The starting design is a 119-residue nanobody that sits against the strands and a nearby loop of its target, a DUF6916 domain-containing protein from Roseovarius. All structures here are predictions, and every outcome is computed from their interfaces rather than measured.

The target: MKLTAALFEPHVGEDIIVHLDDGTPFPLKLENVNRATGPTAQGPDTDAADCTVFSLGLAGPPQPVIKALTYPMTLPGHDPIHLFISPHAQDDDATYYNIAVT

The starting nanobody: EVQLLESGGGLVQPGGSLRLSCAASGRTISRGSTAWFRQAPGKERELVSEIGLDGSTTYADSVKGRFTISRDNSKNTLYLQMNSLKPEDTAVYYCNALGARGFRFTDYWGQGTLVTVSS

Here is the predicted structure of the unmutated complex.
Amino acid sequence: MKLTAALFEPHVGEDIIVHLDDGTPFPLKLENVNRATGPTAQGPDTDAADCTVFSLGLAGPPQPVIKALTYPMTLPGHDPIHLFISPHAQDDDATYYNIAVT
Amino acid sequence: EVQLLESGGGLVQPGGSLRLSCAASGRTISRGSTAWFRQAPGKERELVSEIGLDGSTTYADSVKGRFTISRDNSKNTLYLQMNSLKPEDTAVYYCNALGARGFRFTDYWGQGTLVTVSS
Repeated sequence: MKLTAALFEPHVGEDIIVHLDDGTPFPLKLENVNRATGPTAQGPDTDAADCTVFSLGLAGPPQPVIKALTYPMTLPGHDPIHLFISPHAQDDDATYYNIAVT
Repeated sequence: EVQLLESGGGLVQPGGSLRLSCAASGRTISRGSTAWFRQAPGKERELVSEIGLDGSTTYADSVKGRFTISRDNSKNTLYLQMNSLKPEDTAVYYCNALGARGFRFTDYWGQGTLVTVSS
């Protein structure tokens, strides 16, 4: 299956399960999907169902902070996928993570 | 809100050392990536070194092995130890910290501290 922004957008507000190296399921709430813009992404196809350049914003608990790595992740109703995720910043409520898909 | 104040710059001979400090006030500096940038006269500001939220460190190739970034959470302070200084290290050095309120991310910058490496 090709990874597209449209695959994730119905799941905004839902958890994506990150599977840590010790097998621990680590839920992160998918908060936003950001479709790429720029010179190569300009034109009518940036809103198409096959947009393949995008980012995901995810929120987890303030602690622990998981390290920037590629993890197996489970999106509801789908087989696990492998995505690189990095912790971006935190506030009192959450740690915010980013996944860039290119 | 984060306010950043750099110190430790000055005039030093080639081969010398300096330790830069960046004291933060307001929210904790360890709540996002923090970095040192520098800007030499007539050049664009460039990344020197960064500590990520997860504690990982990166260095520009031109400073690897000579500079060490560190962060002391108890003092809310970012450091840059600069050894084996060269004239090409002459620049204004800036502290940078990333803050968040939800998915709103803000870069905070200090005013800079001048480092001059000259014989």

Numbering runs sequentially along each chain, not by an antibody scheme. In the binder's CDR1, R31 lies against the target's Q90, shares a backbone hydrogen bond with it, and forms a salt bridge with target D92. In CDR2, L53 rests on the target's V65, P87, A89 and Q90, while D54 meets target K67 and P87 and hydrogen bonds to the backbone of target A68.

In CDR3, L98 touches target H88, A100 touches target Y96, and the backbone of G102 hydrogen bonds to target D91. The binder's F103 spreads over the target's E31, G57, L58, A59 and Y96, and its F105 covers target H88, A89 and Y96.

What happens when the binder takes R31T, S33P, S56R and R101K together? The mutant ranks better and becomes the baseline, the design that later replacements build on and are compared with. T31 keeps the contacts with target Q90 but gives up the salt bridge. P33 settles against target H88, which serine only grazed, and R56 reaches target A68. K101, like the arginine before it, only brushes target D91, and A100 slips off target Y96. The new contacts may account for the gain, but no single replacement can take the credit.

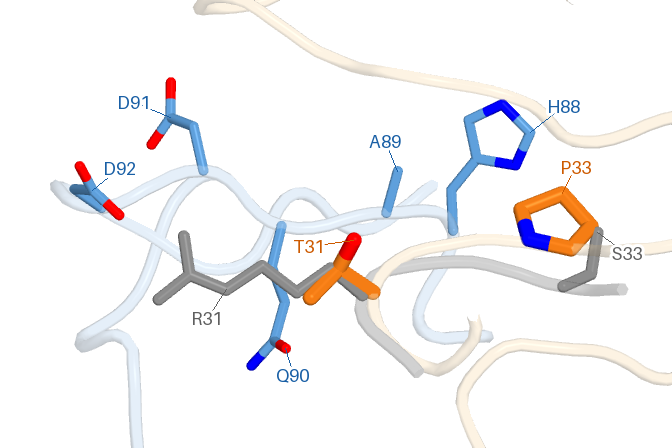
R31T and S33P near target H88, Q90 and D92, with old side chains in gray, new ones in orange and target residues in blue. Throughout, dashed lines are the polar contacts of just the one model drawn; the text follows the consensus of the predictions, so the two can differ.

How does P33Q fare? It ranks far worse, so proline stays. Glutamine trades the ring's contact with target H88 for a hydrogen bond between backbones, and the binder's F105 loses H88 too. D54 gains contact with target K67 and A100 with target Y96, evidently without compensating. Snug packing around the histidine seems to matter more.

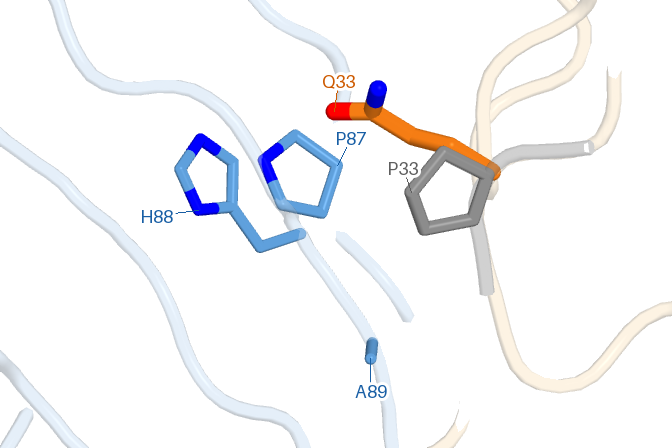
P33Q beside the target's P87, H88 and A89.

What does one added methyl group do in G52A? The replacement is computed to be favorable, and A52 joins the baseline. Neither residue has a lasting contact with the target, so the contacts offer no explanation. Alanine allows fewer backbone shapes than glycine and might steady the loop carrying the binder's L53 and D54.

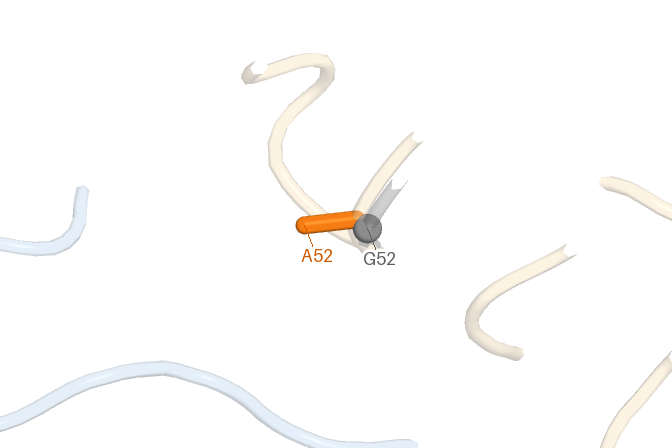
G52A, with no target residue close enough to draw.

What about L98D with F103Y? This mutant ranks far worse, and its position on the target becomes uncertain. In the baseline, L98 leans on target H88 and F103 covers the patch around target G57 and A59. A charge at the first site or a hydroxyl at the second could be costly to bury, though the two effects cannot be separated.

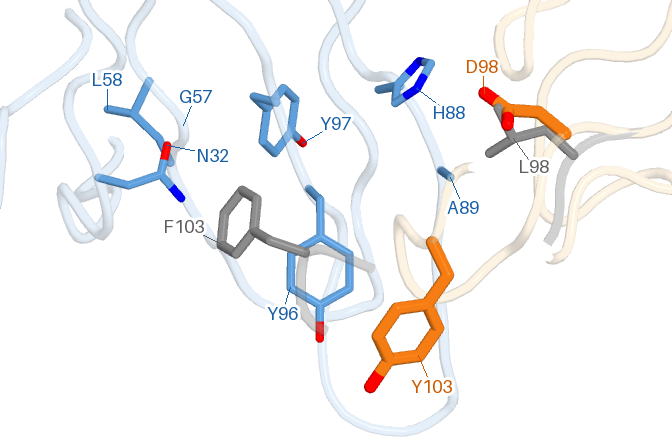
F103Y and L98D laid onto the earlier design's pose, near target G57, L58, H88 and Y96.

How do two hydrophobic swaps, L53F and L98I, compare with the baseline? Together they rank worse. F53 touches the same target residues as leucine does (V65 and P87 through Q90), so the ring finds no new partner. I98 loses its hold on target H88, and the binder's D54 loses its hydrogen bond to target A68. Either loss could contribute, which suggests that shape matters even among similarly greasy side chains.

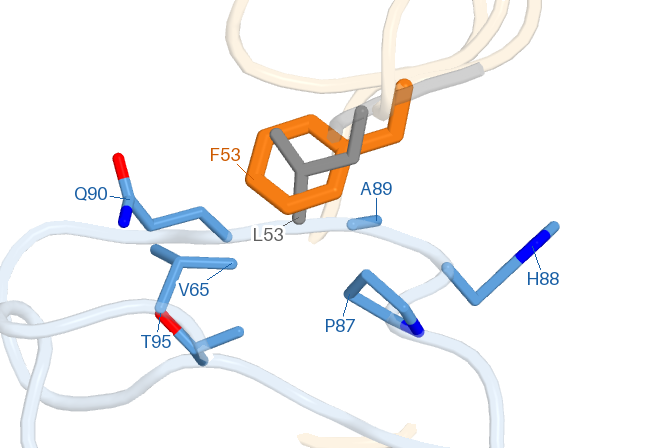
L53F among the target's V65, P87, H88, A89 and Q90.

What does F103L do on its own? It is computed to be strongly unfavorable. Leucine still reaches the target's E31 and Y96 but no longer meets its G57, L58 and A59. Glycine and alanine leave a low, open stretch on a strand, and a broad, flat ring probably covers it in a way that a shorter, branched side chain cannot.

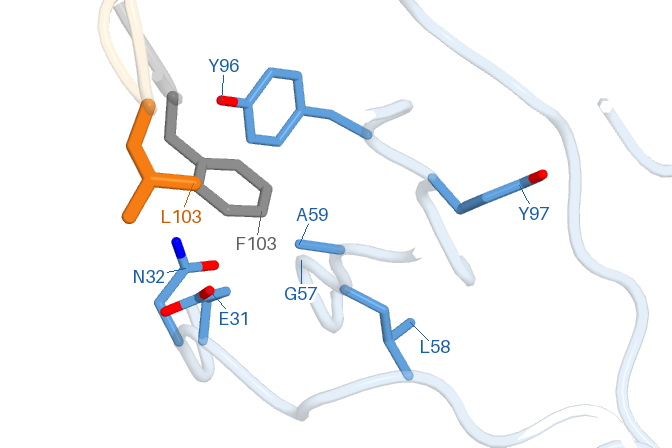
F103L facing target E31, G57, L58, A59 and Y96.

Where does the CDR2 pair L53Q and D54M land? It ranks far worse, with no reliable placement on the target. Glutamine puts a polar amide where leucine meets the target's nonpolar V65, P87 and A89. Methionine's side chain is a poor substitute for aspartate in the hydrogen bond to target A68. Both are plausible causes.

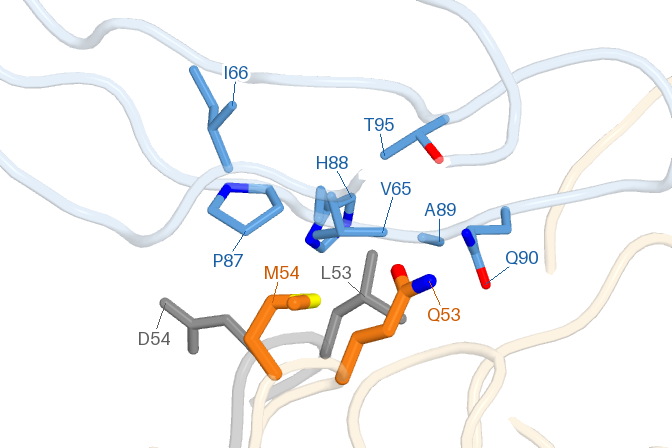
L53Q and D54M overlaid on the earlier design's pose, by target V65, P87, A89 and Q90.

What comes of combining G32D, L53I, G102T and F105I? The set is computed to be highly unfavorable, and the prediction settles on no clear arrangement. Two binder glycines acquire side chains: G32, which skims target H88 and A89, and G102, which bonds to target D91. Two hydrophobic contact residues also change shape. Crowding and lost packing are both possible.

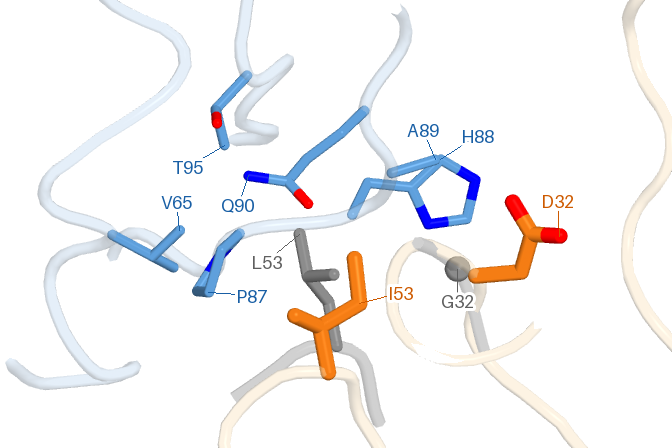
L53I and G32D placed on the earlier design's pose, with target V65 and P87 through Q90.

And P33S, L53V, R56I and G102H together? This mutant ranks far worse and cannot be placed with confidence. It removes the proline ring from target H88, shortens the side chain facing target V65 and P87, swaps out the arginine at target A68, and adds bulk near target D91. The starting design docks with S33, so that reversal alone is unlikely to explain everything.

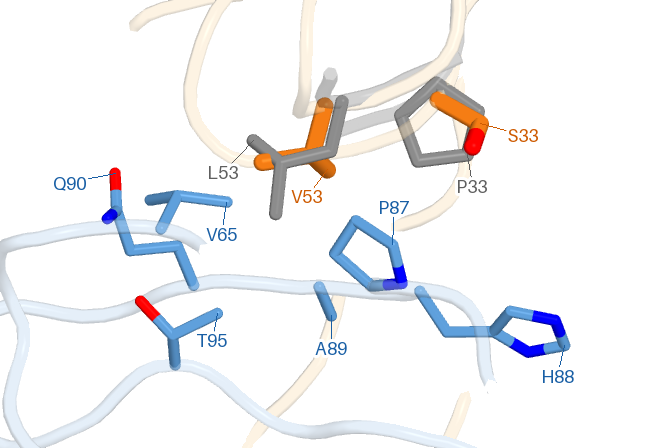
L53V and P33S near the target's V65, P87, H88 and A89.

Does reversing a charge with R104D matter? The mutant ranks about the same, and the baseline keeps arginine. Neither side chain engages the target consistently. Although it lies between the binder's F103 and F105, this position appears to take little part in the interface.

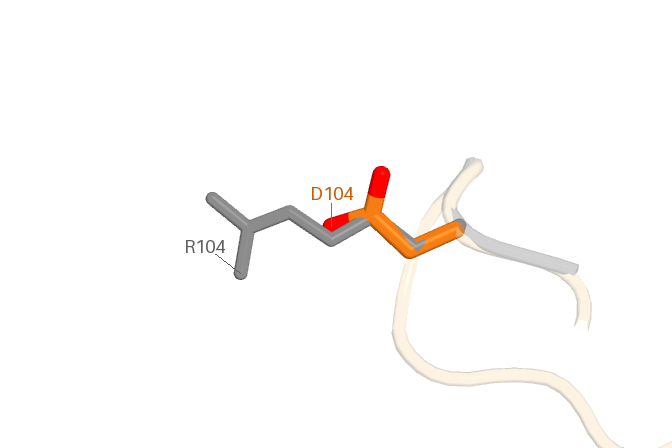
R104D, with no target residue near enough to appear.

What is the effect of G102V alone? It is computed to be strongly unfavorable, leaving no trustworthy model of the complex. Glycine's contact with target D91 runs through its backbone, and valine has the same backbone groups. The likely trouble is that a branched side chain lacks room here, or resists the bend that positions the neighboring F103.

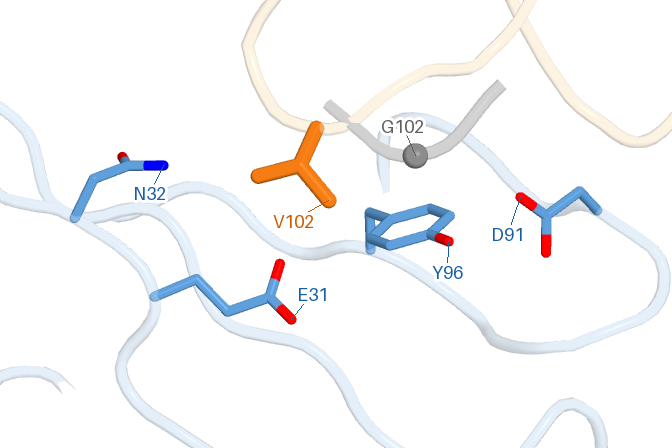
G102V with the target's E31, N32, D91 and Y96.

How does the binder respond to D54I, G102V, F103H and F105T? It ranks far worse, and how it would dock is unclear. G102V is already very costly alone, so little can be learned about the others. They remove the side chain that bonds to target A68 and both phenyl rings that meet target Y96.

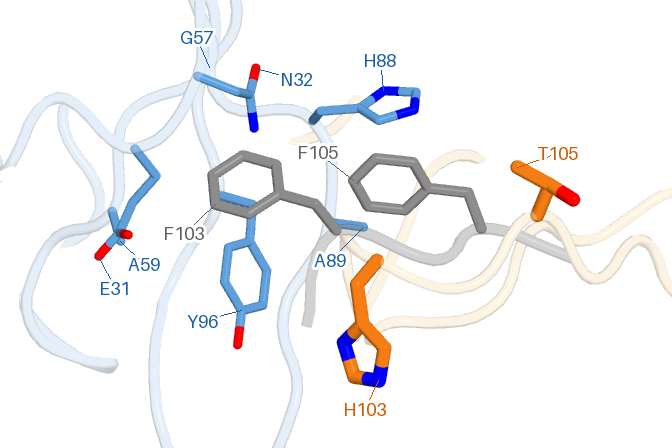
F103H and F105T laid onto the earlier design's pose, near target E31, G57, A59, H88 and Y96.

What if F103H is paired with G32N instead? This pair also ranks far worse, again without a dependable placement. Histidine is flat but smaller and more polar than phenylalanine, and may suit the surface around target A59 poorly. Asparagine could equally crowd target H88 and A89, which the binder's G32 just brushes.

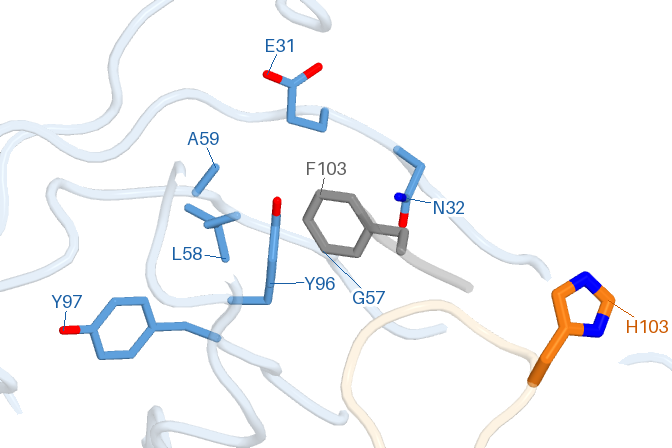
F103H superimposed on the earlier design's pose, with target E31, G57, L58, A59 and Y96.

What follows when G55L and G99F give two glycines large side chains? The mutant ranks better, and both replacements enter the baseline. Neither position holds a steady contact with the target before or after, but the binder's A100 now rests on target A89. The effect may be indirect, through loop shape, and it cannot be assigned to either replacement alone.

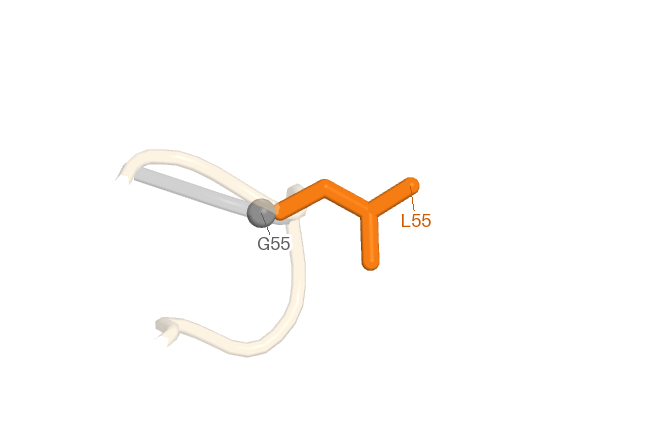
G55L, with no target residue within drawing range.

How does F105L compare with that baseline? It is computed to be highly unfavorable. Where phenylalanine lies against the target's H88, A89 and Y96, leucine only grazes H88 and A89. The binder's P33 and L98 also come away from target H88, suggesting that the ring holds together a whole cluster around the histidine.

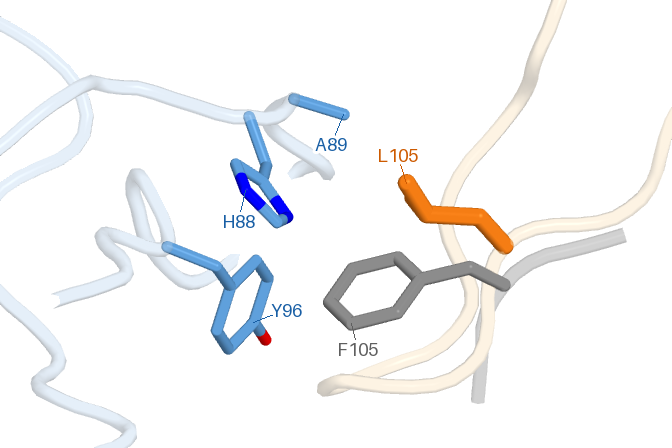
F105L beside target H88, A89 and Y96.

What does T31R, a return to the starting residue, change? The result is computed to be about neutral, and threonine stays. Arginine restores the salt bridge to target D92, while both residues touch target Q90 and bond to its backbone. The charge pair seems to add little, as is common where water competes for both partners.

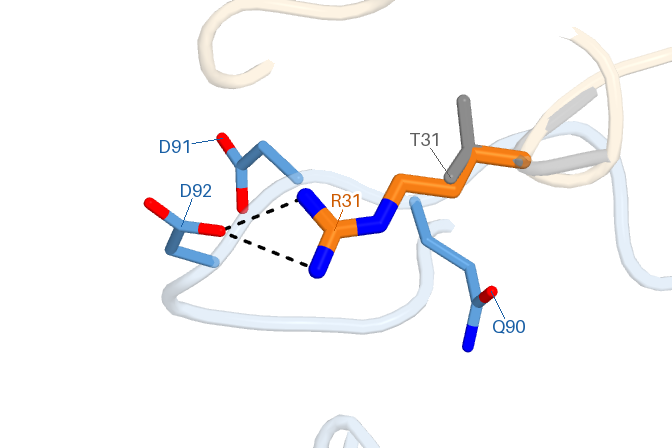
T31R alongside the target's Q90, D91 and D92.

Where do P33F, L53F, D54G and F103K leave the design? It ranks far worse, with no convincing docked arrangement. Larger rings replace the residues facing target H88 and P87, the side chain that bonds to target A68 disappears, and a flexible, charged lysine replaces the ring over target A59. Any of these could disturb the fit.

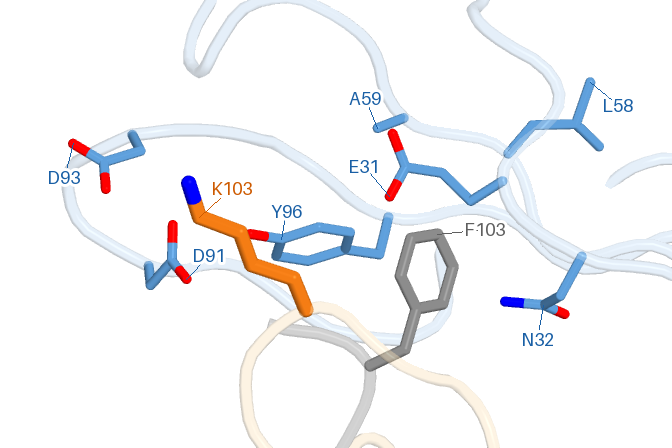
F103K near target E31, L58, A59, D91 and Y96.

What about the polar pair G102S and F105Q? It is computed to be strongly unfavorable. S102 preserves the backbone bond to target D91. Q105 touches target H88 and hydrogen bonds to it, but misses target A89 and Y96, as the binder's A100 now does too. P33 leaves target H88, while R56 picks up target A68. The new contacts apparently do not repay the lost packing, though serine may share the blame.

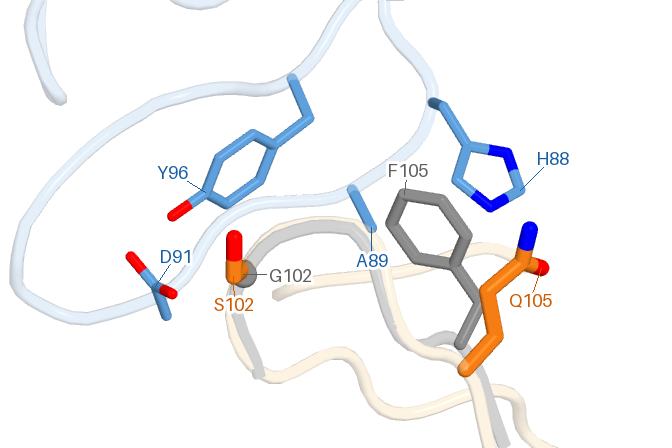
F105Q and G102S with the target's H88, A89, D91 and Y96.

How does F105V turn out? It ranks far worse. Valine keeps a contact with target H88 but falls short of target A89 and Y96. The binder's P33 and L53 both lose target H88, and L53 also loses target V65, while R27 gains a hydrogen bond to the backbone of target Q90. As with leucine, removing the ring seems to loosen the interface well beyond one position.

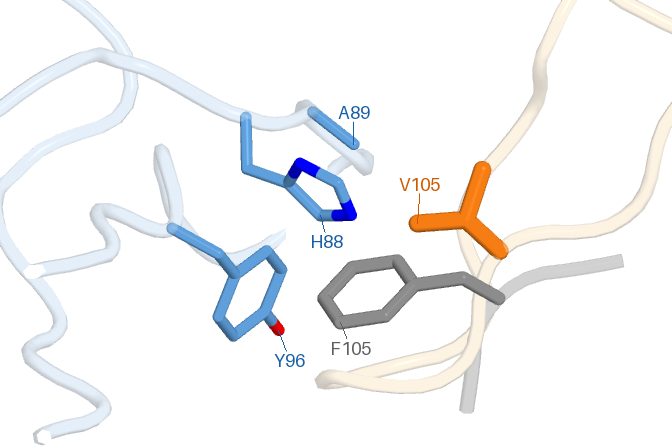
F105V next to target H88, A89 and Y96.

The best design overall carries R31T, S33P, G52A, G55L, S56R, G99F and R101K. It ranks far better than the start, and its interface is predicted with confidence.

Its sequence: EVQLLESGGGLVQPGGSLRLSCAASGRTISTGPTAWFRQAPGKERELVSEIALDLRTTYADSVKGRFTISRDNSKNTLYLQMNSLKPEDTAVYYCNALFAKGFRFTDYWGQGTLVTVSS

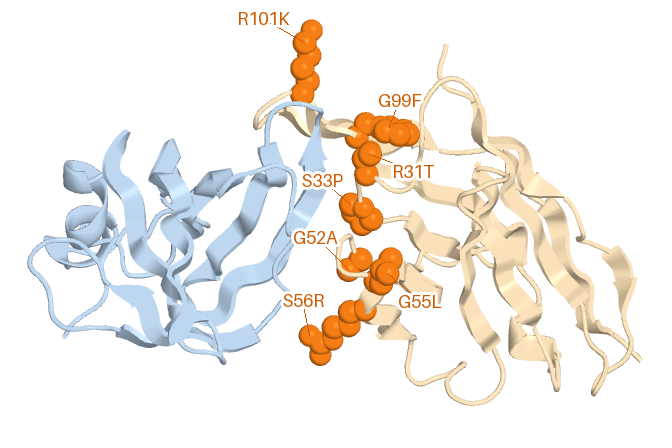
The whole final complex, with the target in pale blue, the binder in pale orange and side chains that differ from the start as orange spheres.

For this target, the predictions most clearly favor two phenylalanines in the binder's CDR3. F103 covers the target's G57 to A59 stretch along with its E31 and Y96, and F105 spans target H88, A89 and Y96. Hydrophobicity alone is not enough, since leucine at either position, or valine at 105, ranks far worse. They also favor glycine at binder position 102, with its backbone bonded to target D91, and proline at 33, nestled against target H88.

The evidence for the binder's L53, D54 and L98 comes only from combined replacements. It favors keeping a leucine over target V65 and P87, an aspartate to bond with the backbone of target A68, and another leucine beside target H88. Binder position 31 accepts threonine or arginine, both preserving the backbone bond to target Q90, and position 104 tolerates either charge. Room for improvement appears next to the contact residues, where A52, and L55 together with F99, replace glycines that have no steady contact with the target.

The predictions argue against shrinking either phenylalanine, adding a branched side chain at 102, or giving up close packing around the target's H88 and Y96 in exchange for a hydrogen bond.